# Antibody Fv replacements against a Geodermatophilaceae SCO family protein

The target is an SCO family protein from Geodermatophilaceae, and the binder is an antibody Fv.

Target sequence: MRRLLLSAALAALVLTGCSSPDESATADGPPASVSADSGALRGLQLAVPLPRPEFTLTDDSGTAYDFLTETEGRPTFLFFGYTTCPDICPTTMADLAVAIRELPAELAGDVRVVFVTTDPATDTGPVLTEFLDHFDTDLPNGFVGLTGTLAEVEAAQRAAKVTVAQDMGRSHSASLQLYGPDDLARVIYVGGSSPDDIVHDLPLIM

Starting Fv: VH: EVQLVESGGGVVQPGRSLRLSCAASGFTFKYFFMHWVRQAPGRGLEWVAVIDPDGSETHYVDSVKGRFTISRDNSKNTLYLQMNSLRAEDTAVYFCASNLSAFSLAIGYWGQGTLVTVSS VL: DIQMTQSPSSLSASVGDRVTITCRASQSIDDNLNWYQQKPGKAPNLLIFAADLSPSGVPSRFSGSGSGTEFTLTISSLQPEDFAAYYCLQFKKVPLTFGQGTRLEIK

The two are predicted to dock like this:
């Protein structure tokens, strides 16, 4: 007498796709699989893009500069800083120059860089020219320096959604924003972004 | 990714001292204002202190002035809070925090906190 | 020091409700105001910065408005995961000051 016990090991292989592990990435919304290219950019991405701010300041040659009119339709970096900044302001300007040099020449000619001083008492037109000339050699477009009265600079900061604190000495709100050809900033660069991050993001915006 | 990891919390008797540490990564630490924020059990958030990027300027909430010292070591990407003459009302979770951008006082990033309990 | 008066201190609401939380500053702080959400046992998370700006990843039902002395956080259609504490923070001037918080509870 032989008893055949056929144990059919039914391997029910349930091919579960990847589990959704990270709730912080999806906050309280639906699965991120349908999100726009939120993971493609390395700067701080905005859920609602910022339009180009409206303000007029004085450029480093003493001419009125209407930021919206002068830059609309072009990829534009808008930076708020000051020329006596010991590290991050000159480092940021150098990083922008590197990023533009990585572009094909025809695309590099489209990019605008606008530096707005947050210390207008020190940063006159000639001071801005001398500072910026260290960085924009051999670029298709020179960097534009903007100054004005303190009230005019603070109004420009408010128009660009750059917050201004009253305290902490010369530790100013300095901000780097990248506006695309669609006249929107989708990303803000916080200090500590590497030149690699800017080099990565600039072609994606253009 | 920005990460802030606090350590050094514990149970301590009134009048004693503790030193909190916060290890930072994912950003250029030396460019950022750093803060301590505390939350007593069942209570709201209270800002405690700020230090500027190079450590030359500090500010404190009045209730801790003269007892607490904020400091930083930019070579180690580490923020500190020296807490002396601790009181029962200092009992809280202490959060390390950094600014959203290098150039504002706006708190953007938070650690998970470390608990300090001051009791007999 | 700048005083931040947040209201209400607690609120009961149902899923799908529109919820409004306000902060009033004792003097103008321009746009120097952030909103934070804090779930029990967790660190606060940034929800809105500079009064009305939203980071990517924050649900679109959250919006901020206001400038100067009066600011509003709105949740347009409350979800179960929105039951938490909410805080405003002014950062115009040291000492930085939070509102006392709003506890949002399910009804």
């Amino acid at each position: 007498m032989r008893r055949l016990l056929l144990s059919a090991a039914l391997a029910a292989l349930v091919l579960t796709g990847c589990s959704s592990p990270d709730e912080s990435a999806t906050a309280d919304g639906p699965p991120a699989s349908v999100s726009a290219d939120s993971g493609a950019l390395r700067g701080l991405q905005l859920a609602v893009p910022l339009p180009r701010p409206e303000f007029t300041l004085t450029d480093d040659s003493g001419t009125a500069y209407d930021f919206l009119t002068e830059t609309e339709g072009r990829p534009t970096f808008l930076f708020f800083g000051y020329t006596t900044c010991p590290d991050i302001c000159p480092t940021t300007m150098a990083d922008l120059a590197v990023a533009i040099r990585e572009l094909p020449a025809e695309l590099a000619g489209d990019v605008r860089v606008v530096f707005v001083t947050t210390d207008p008492a020190t940063d006159t037109g000639p001071v801005l020219t001398e500072f910026l000339d260290h960085f924009d050699t051999d670029l298709p477009n020179g960097f534009v320096g903007l100054t004005g009265t303190l009230a005019e600079v603070e109004a420009a900061q408010r128009a660009a959604k750059v917050t201004v604190a009253q305290d902490m000495g010369r530790s100013h709100s300095a901000s780097l924003q990248l506006y695309g050809p669609d006249d929107l900033a989708r990303v803000i660069y916080v200090g500590g972004s590497s030149p690699d991050d800017i080099v990565h993001d600039l072609p994606l915006i253009m | 990714e920005v990460q802030l990891v606090e350590s050094g919390g514990g149970v301590v008797q009134p009048g004693r001292s503790l030193r909190l540490s916060c290890a930072a990564s994912g950003f250029t630490f030396k460019y950022f204002f750093m803060h301590w924020v505390r939350q007593a059990p069942g209570r709201g958030l209270e800002w405690v202190a700020v230090i500027d990027p190079d450590g030359s300027e500090t500010h404190y909430v009045d209730s801790v002035k003269g007892r607490f010292t904020i400091s930083r070591d930019n070579s180690k990407n580490t923020l500190y809070l020296q807490m002396n003459s601790l009181r029962a009302e200092d009992t809280a979770v202490y959060f390390c925090a950094s600014n959203l951008s290098a150039f504002s006082l706006a708190i953007g990033y938070w650690g998970q906190g470390t608990l300090v309990t001051v009791s007999s | 020091d700048i005083q931040m008066t947040q209201s209400p201190s607690s609120l009961s609401a149902s899923v799908g409700d529109r919820v409004t939380i306000t902060c009033r500053a004792s003097q103008s702080i321009d746009d120097n105001l952030n909103w934070y959400q804090q779930k029990p046992g967790k660190a606060p998370n940034l929800l809105i910065f500079a009064a009305d700006l939203s980071p990517s990843g924050v649900p679109s039902r959250f919006s901020g408005s206001g400038s100067g002395t009066e600011f509003t956080l709105t949740i347009s259609s409350l979800q179960p995961e929105d039951f938490a504490a909410y805080y405003c923070l002014q950062f115009k001037k040291v000492p930085l000051t939070f509102g006392q918080g709003t506890r949002l509870e399910i009804k």

The site consists mostly of loops, including target residues 44–50, 161–175 and 190–192, along with Asp87 and the adjacent helical Ile88. Binder residues are labelled heavy or light and numbered sequentially along each chain; unlabelled residues belong to the target.

All structures and effects come from computational predictions, and none is measured. Each design is compared with the parent, the best design up to that point.

## Heavy Tyr31Leu/Leu100Gly

This variant is predicted to bind far less strongly. In the parent, heavy Tyr31 in CDR-H1 hydrogen-bonds to Asp87 and rests against Ile88, Gly191 and Gly192, while heavy Leu100 in CDR-H3 meets Leu44. The variant cannot be placed reliably on the target. Losing either the tyrosine or the leucine could be responsible.

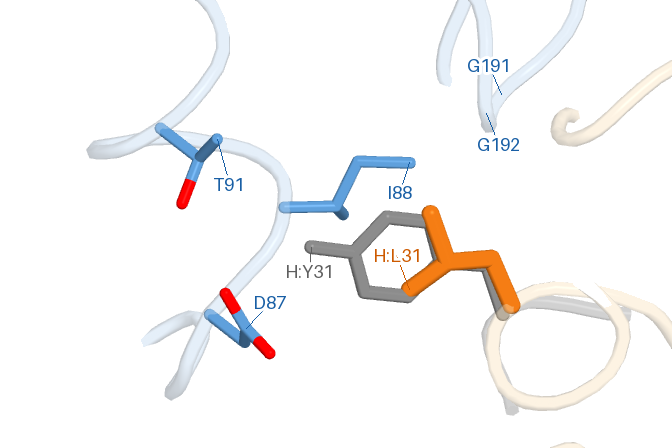
Heavy Tyr31Leu on the parent's pose near Asp87 and Ile88, with the old side chain gray, the new one orange and target residues blue. Dashes in these pictures mark polar contacts in a single prediction; a bond that most other predictions lack is treated as absent in the text.

## Heavy Val50Ile/Leu105Arg

The bottom line is much poorer predicted binding. Heavy Ile50 keeps the valine's contact with Met168. In CDR-H3, heavy Arg105 retains Ala165 but trades Met168 for Thr163. The Fv moves, and heavy Phe103 leaves Ile88. A charge may suit the nonpolar Ala165 and Met168 poorly, though the arginine is not tested alone.

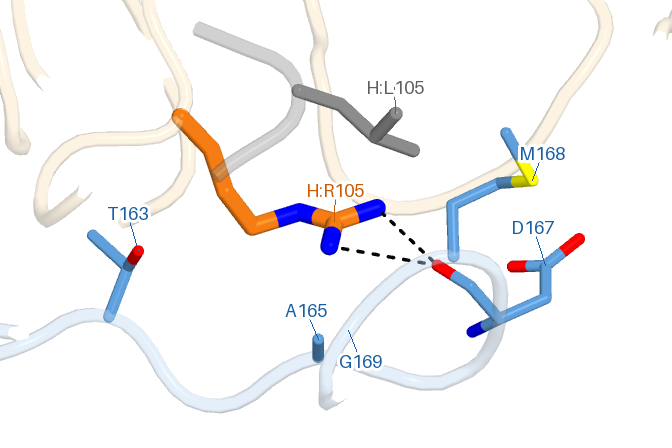
Heavy Leu105Arg near Thr163, Ala165 and Met168, with the parent laid onto the new pose.

## Heavy Tyr31Ile/light Lys92Tyr

The modelled interface binds worse. Heavy Ile31 still reaches Asp87 and Ile88 but loses the hydrogen bond and the glycine contacts. In CDR-L3, light Tyr92 keeps the backbone bond to Gln166 and adds one to Asp167, while giving up the bond to Val164. Either set of losses may outweigh the gain.

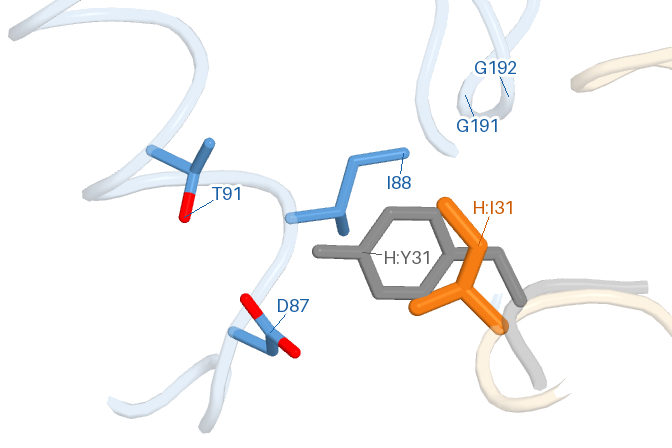
Heavy Tyr31Ile beside Asp87, Ile88, Gly191 and Gly192.

## Light Asn32Trp

With this replacement, the predicted interaction is far weaker than the parent's. Light Asn32 in CDR-L1 sits against Thr163 and hydrogen-bonds to the Val164 backbone. With tryptophan, no dependable binding arrangement emerges. The indole is probably too bulky for a spot where a small amide meets the target's main chain.

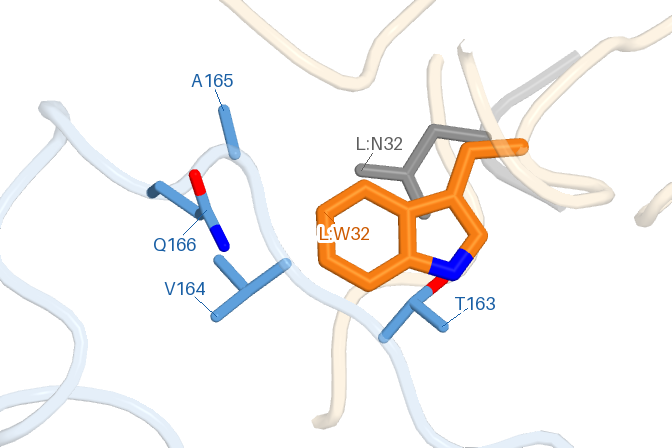
Light Asn32Trp beside Thr163 and Val164.

## Heavy Glu57Gln/light Lys93Asn

This variant is expected to bind less strongly. Heavy Glu57 in CDR-H2 lies against Met168 and hydrogen-bonds to the Gly169 backbone, whereas glutamine only grazes that loop. Light residue 93 is marginal before and after. A carboxylate may be the better backbone partner, although the pair leaves this unproven.

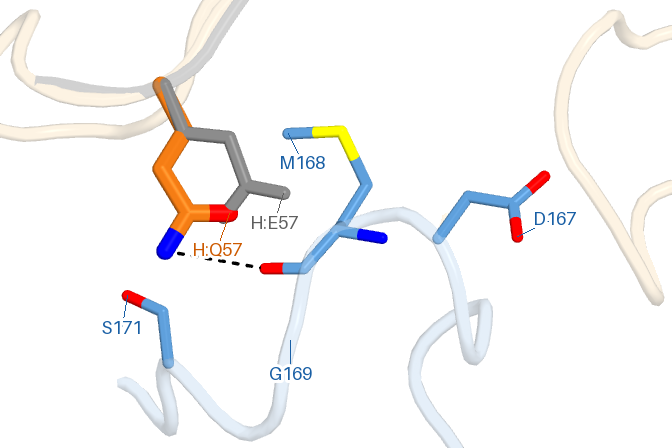
Heavy Glu57Gln near Met168 and Gly169, with the parent laid onto the new pose.

## Light Ser54Thr/Pro55Ala

The prediction comes down to much poorer binding. The backbone bond from light Ser54 to Ala47 disappears, both new residues merely skim the target, and the Fv settles in a different orientation. Light Pro55 makes little contact itself, so its rigidity may help shape CDR-L2; the branched threonine could also disturb the loop.

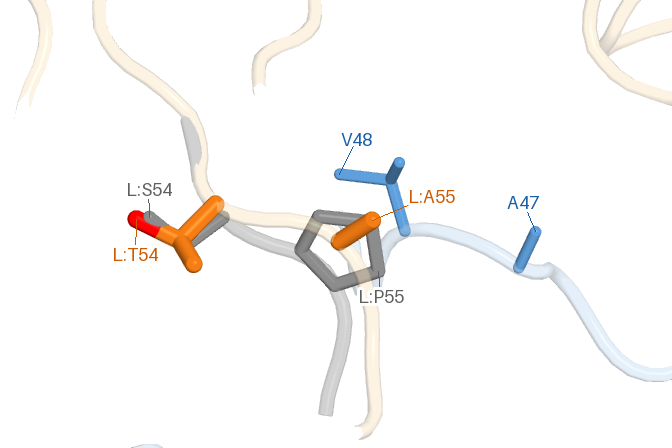
Light Ser54Thr/Pro55Ala near Ala47 and Val48, with the parent laid onto the new pose.

## Light Phe49Ser

Here the interface is predicted to bind far worse. Light Phe49, a framework residue, covers Leu46, while serine makes no consistent contact. The Fv moves, and CDR-H3 loses contacts with Val190 and Ile88. The ring appears to be a hydrophobic anchor that helps position the whole binder.

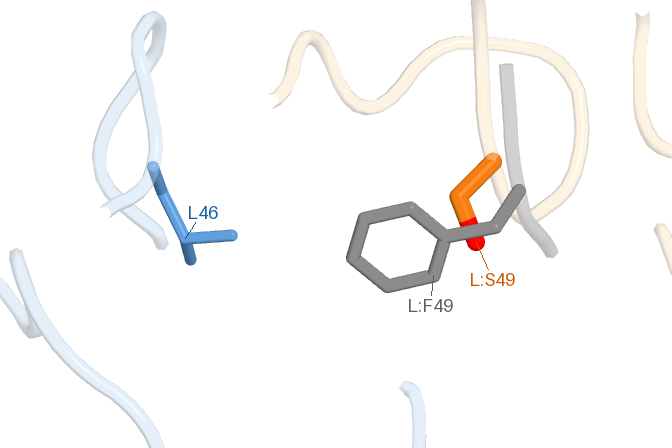
Light Phe49Ser beside Leu46.

## Light Ser54Ala/Phe91Ser

Carrying this pair, the binder forms a stronger predicted interaction, and the design becomes the parent. Light Ala54 keeps the backbone bond to Ala47, which needs no hydroxyl. Light Ser91 in CDR-L3 gives up the ring's contact with Thr163 and just brushes Ala165. As the Fv adjusts, heavy Phe103 reaches Ser175. Removing bulk may allow better seating, but neither replacement can be credited alone.

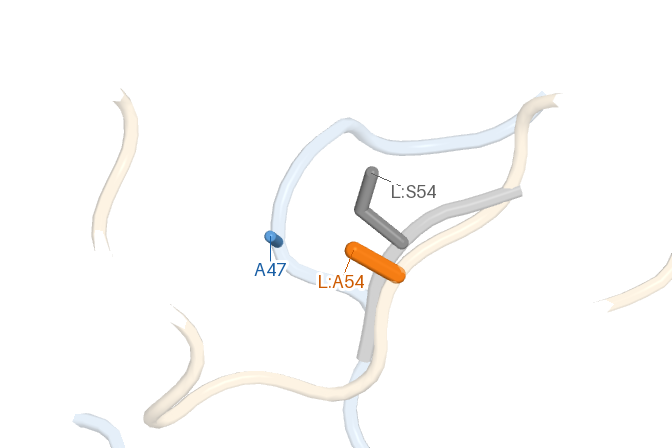
Light Ser54Ala beside Ala47.

## Heavy Thr28Ser

This variant is predicted to bind about as strongly, and the parent stays. In CDR-H1, both threonine and serine touch Gly192 and hydrogen-bond to its backbone. The shared hydroxyl seems sufficient, with the methyl adding little.

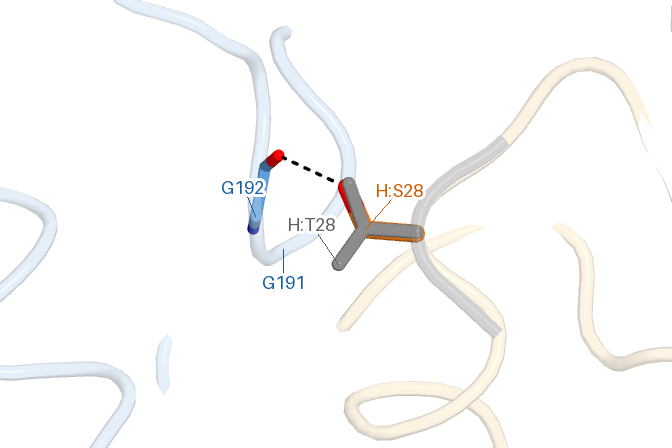
Heavy Thr28Ser near Gly191 and Gly192, with the parent laid onto the new pose.

## Light Ser91Val

The net result is poorer predicted binding. Valine, like serine, hardly reaches the target. The Fv repositions, gaining contacts through heavy His59 and heavy Phe103 but losing the bond from heavy Thr28 to Gly192. Local contacts do not explain the result, so the preference for serine may be indirect.

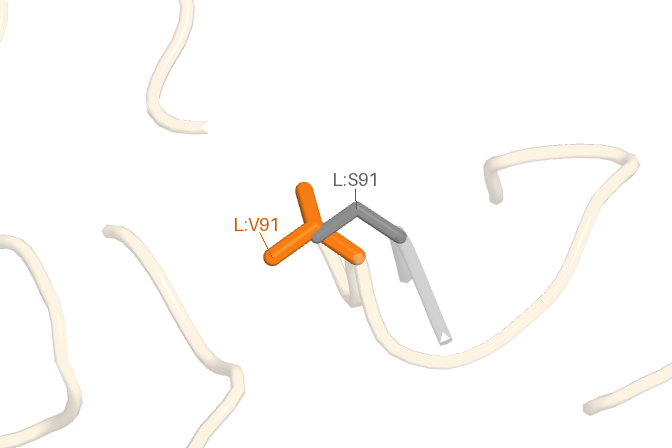
Light Ser91Val, with no target residue close enough to be drawn.

## Heavy Phe33Asn/light Asp30Glu

The modelled interface binds better, and both replacements carry forward. Heavy Phe33 in CDR-H1 lies against Met168 and His172, which asparagine only skims. In CDR-L1, the longer light Glu30 just reaches Val164, where aspartate has no consistent contact. With a change in seating, light Lys93 engages Gln166. These contacts do not clearly account for the gain.

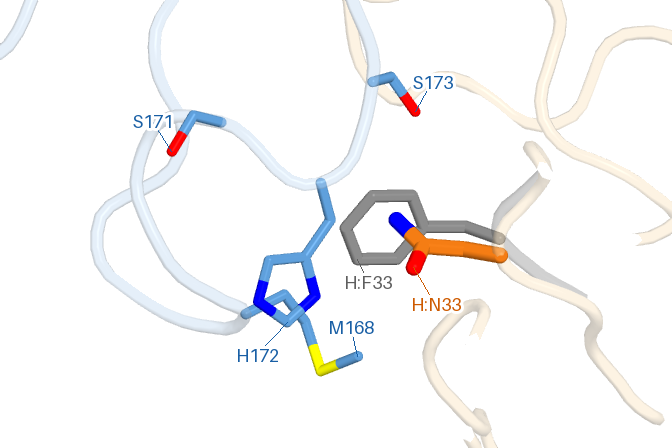
Heavy Phe33Asn near Met168 and His172.

## Heavy Tyr31Ser

With serine here, the predicted interaction is weaker than the parent's. The Asp87 hydrogen bond and the Gly192 contact vanish, leaving a faint touch on Ile88. This single replacement suggests that a hydroxyl needs the ring's reach and surface, consistent with the earlier leucine and isoleucine designs.

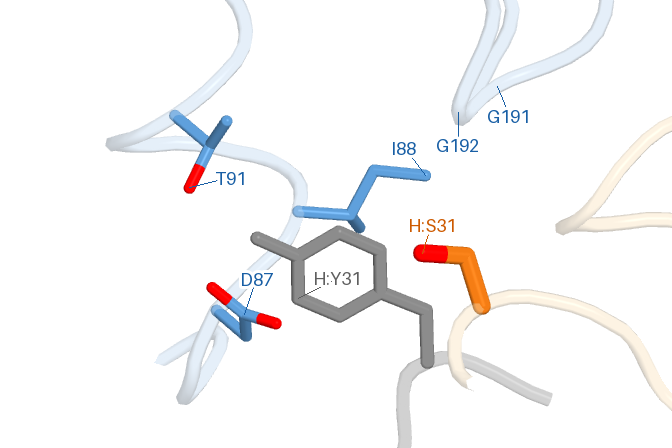
Heavy Tyr31Ser beside Asp87, Ile88 and Gly192.

## Heavy Ile51Pro/light Ser56Thr

This variant is predicted to bind less strongly. Light Thr56 keeps serine's backbone bond to Gln45 and adds bonds to the Gln45 and Leu46 main chain. Heavy Pro51 loses a slight Met168 contact, while heavy Glu57 loses its packing against Met168 and light Val94 its bond to Asp167. Proline may distort CDR-H2 enough to outweigh the additions.

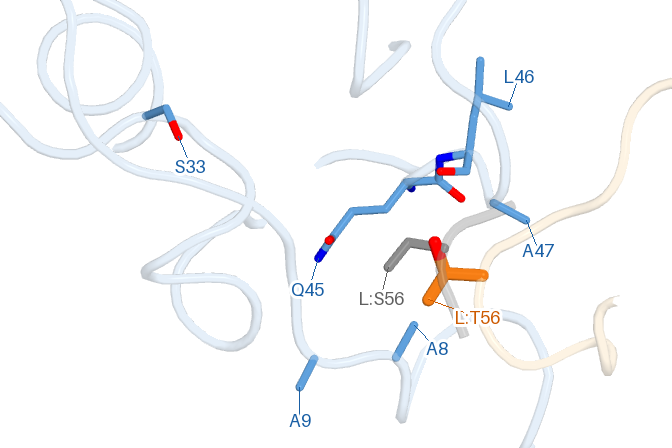
Light Ser56Thr near Gln45, Leu46 and Ala47.

## Heavy Ser101Ile

The bottom line is improved predicted binding, making this the parent. In CDR-H3, serine meets Val190, while isoleucine spans Val190 and Ser175. Heavy Ala102 gains a backbone bond to Ala174, heavy Ser104 meets Ser173, and heavy Glu57 bonds to Gly169. The larger nonpolar side chain probably fills space and steadies the loop.

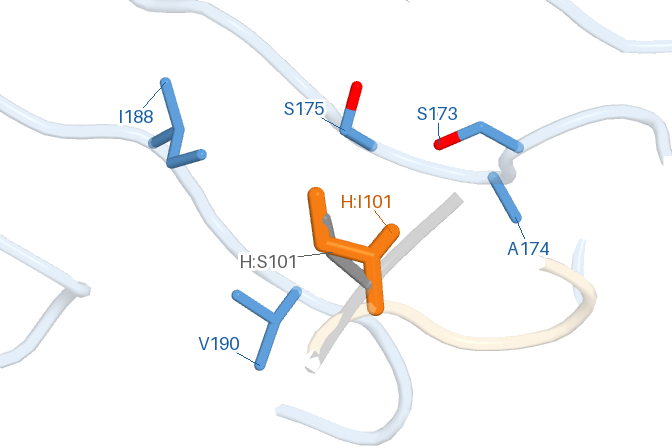
Heavy Ser101Ile near Ala174, Ser175 and Val190.

## Heavy Leu100Asn/light Ala54Glu

This interface is expected to bind worse. Heavy Asn100 loses the leucine's contact with Leu44 and only grazes Val190. Light Glu54 preserves the Ala47 backbone bond and adds side-chain contact. The lost hydrophobic pairing is a plausible cause, though the new charge may contribute.

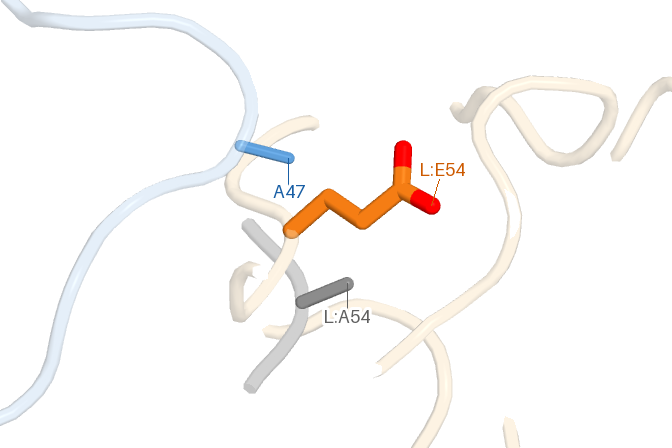
Light Ala54Glu beside Ala47.

## Heavy Lys30Glu/Ile101Leu

With this pair, the modelled interaction is weaker than the parent's. Heavy Lys30 in CDR-H1 forms a salt bridge with Asp87; glutamate has the same charge as that partner and makes no lasting contact. Heavy Leu101 keeps Val190 but misses Ser175. Both charge and shape could matter.

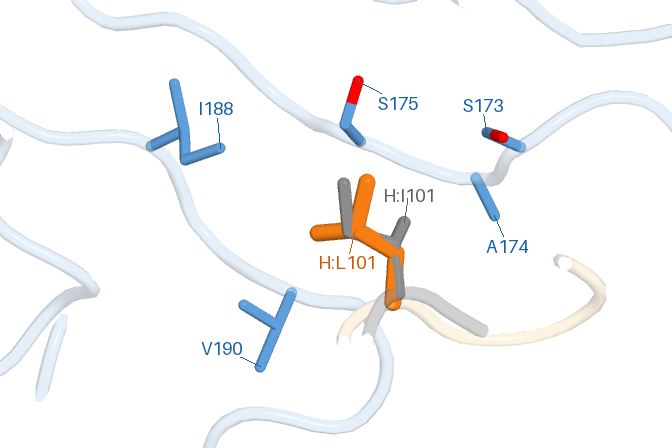
Heavy Ile101Leu near Ser175 and Val190.

## Heavy Ile101His/light Lys92Thr

This variant is expected to bind less strongly. Heavy His101 also keeps Val190 and misses Ser175. Light Thr92 retains the Gln166 backbone bond but, like the earlier tyrosine, loses Val164. Heavy Glu57 also loses its bonds to Met168 and Gly169. Isoleucine's shape and lysine's reach may both be missed.

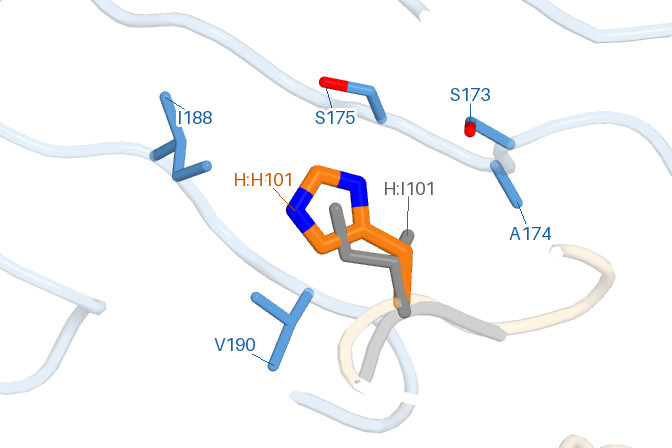
Heavy Ile101His near Ser175 and Val190.

## The resulting design

The best design carries heavy Phe33Asn/Ser101Ile and light Asp30Glu/Ser54Ala/Phe91Ser. It is predicted to bind far better than the starting Fv, with a confidently modelled interface.

Final Fv: VH: EVQLVESGGGVVQPGRSLRLSCAASGFTFKYFNMHWVRQAPGRGLEWVAVIDPDGSETHYVDSVKGRFTISRDNSKNTLYLQMNSLRAEDTAVYFCASNLIAFSLAIGYWGQGTLVTVSS VL: DIQMTQSPSSLSASVGDRVTITCRASQSIEDNLNWYQQKPGKAPNLLIFAADLAPSGVPSRFSGSGSGTEFTLTISSLQPEDFAAYYCLQSKKVPLTFGQGTRLEIK

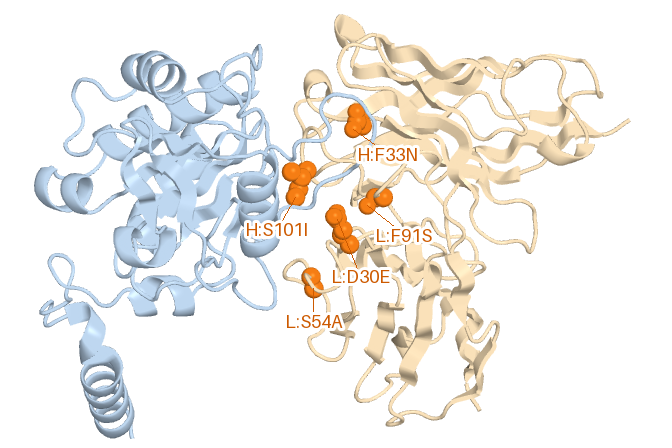
The final complex, with the target pale blue, the binder pale orange and side chains that differ from the start as orange spheres.

## What this target wants from a binder

The predictions favor hydrophobic cover for the target's nonpolar residues. Single replacements support light Phe49 over Leu46 and heavy Ile101 across Val190 and Ser175. Paired ones suggest keeping leucines at heavy 100 and 105, against Leu44 and Ala165/Met168 respectively.

Around Asp87, they favor heavy Tyr31 and, less certainly, a positive charge at heavy 30. The target's exposed backbone appears to suit polar partners: light Asn32 and light Lys92 at Val164, heavy Glu57 at Met168 and Gly169, and serine or threonine at heavy 28 beside Gly192. The final model also pairs light Glu30 with Arg158, and light Asp31 and light Asp52 with Lys161, though these salt bridges are not tested individually.

The predictions favor serine over valine at light 91, and argue against tryptophan at light 32 and serine at light 49 or heavy 31. On paired evidence only, they also discourage arginine at heavy 105, proline at heavy 51, and changes that break the backbone bond between light 54 and Ala47.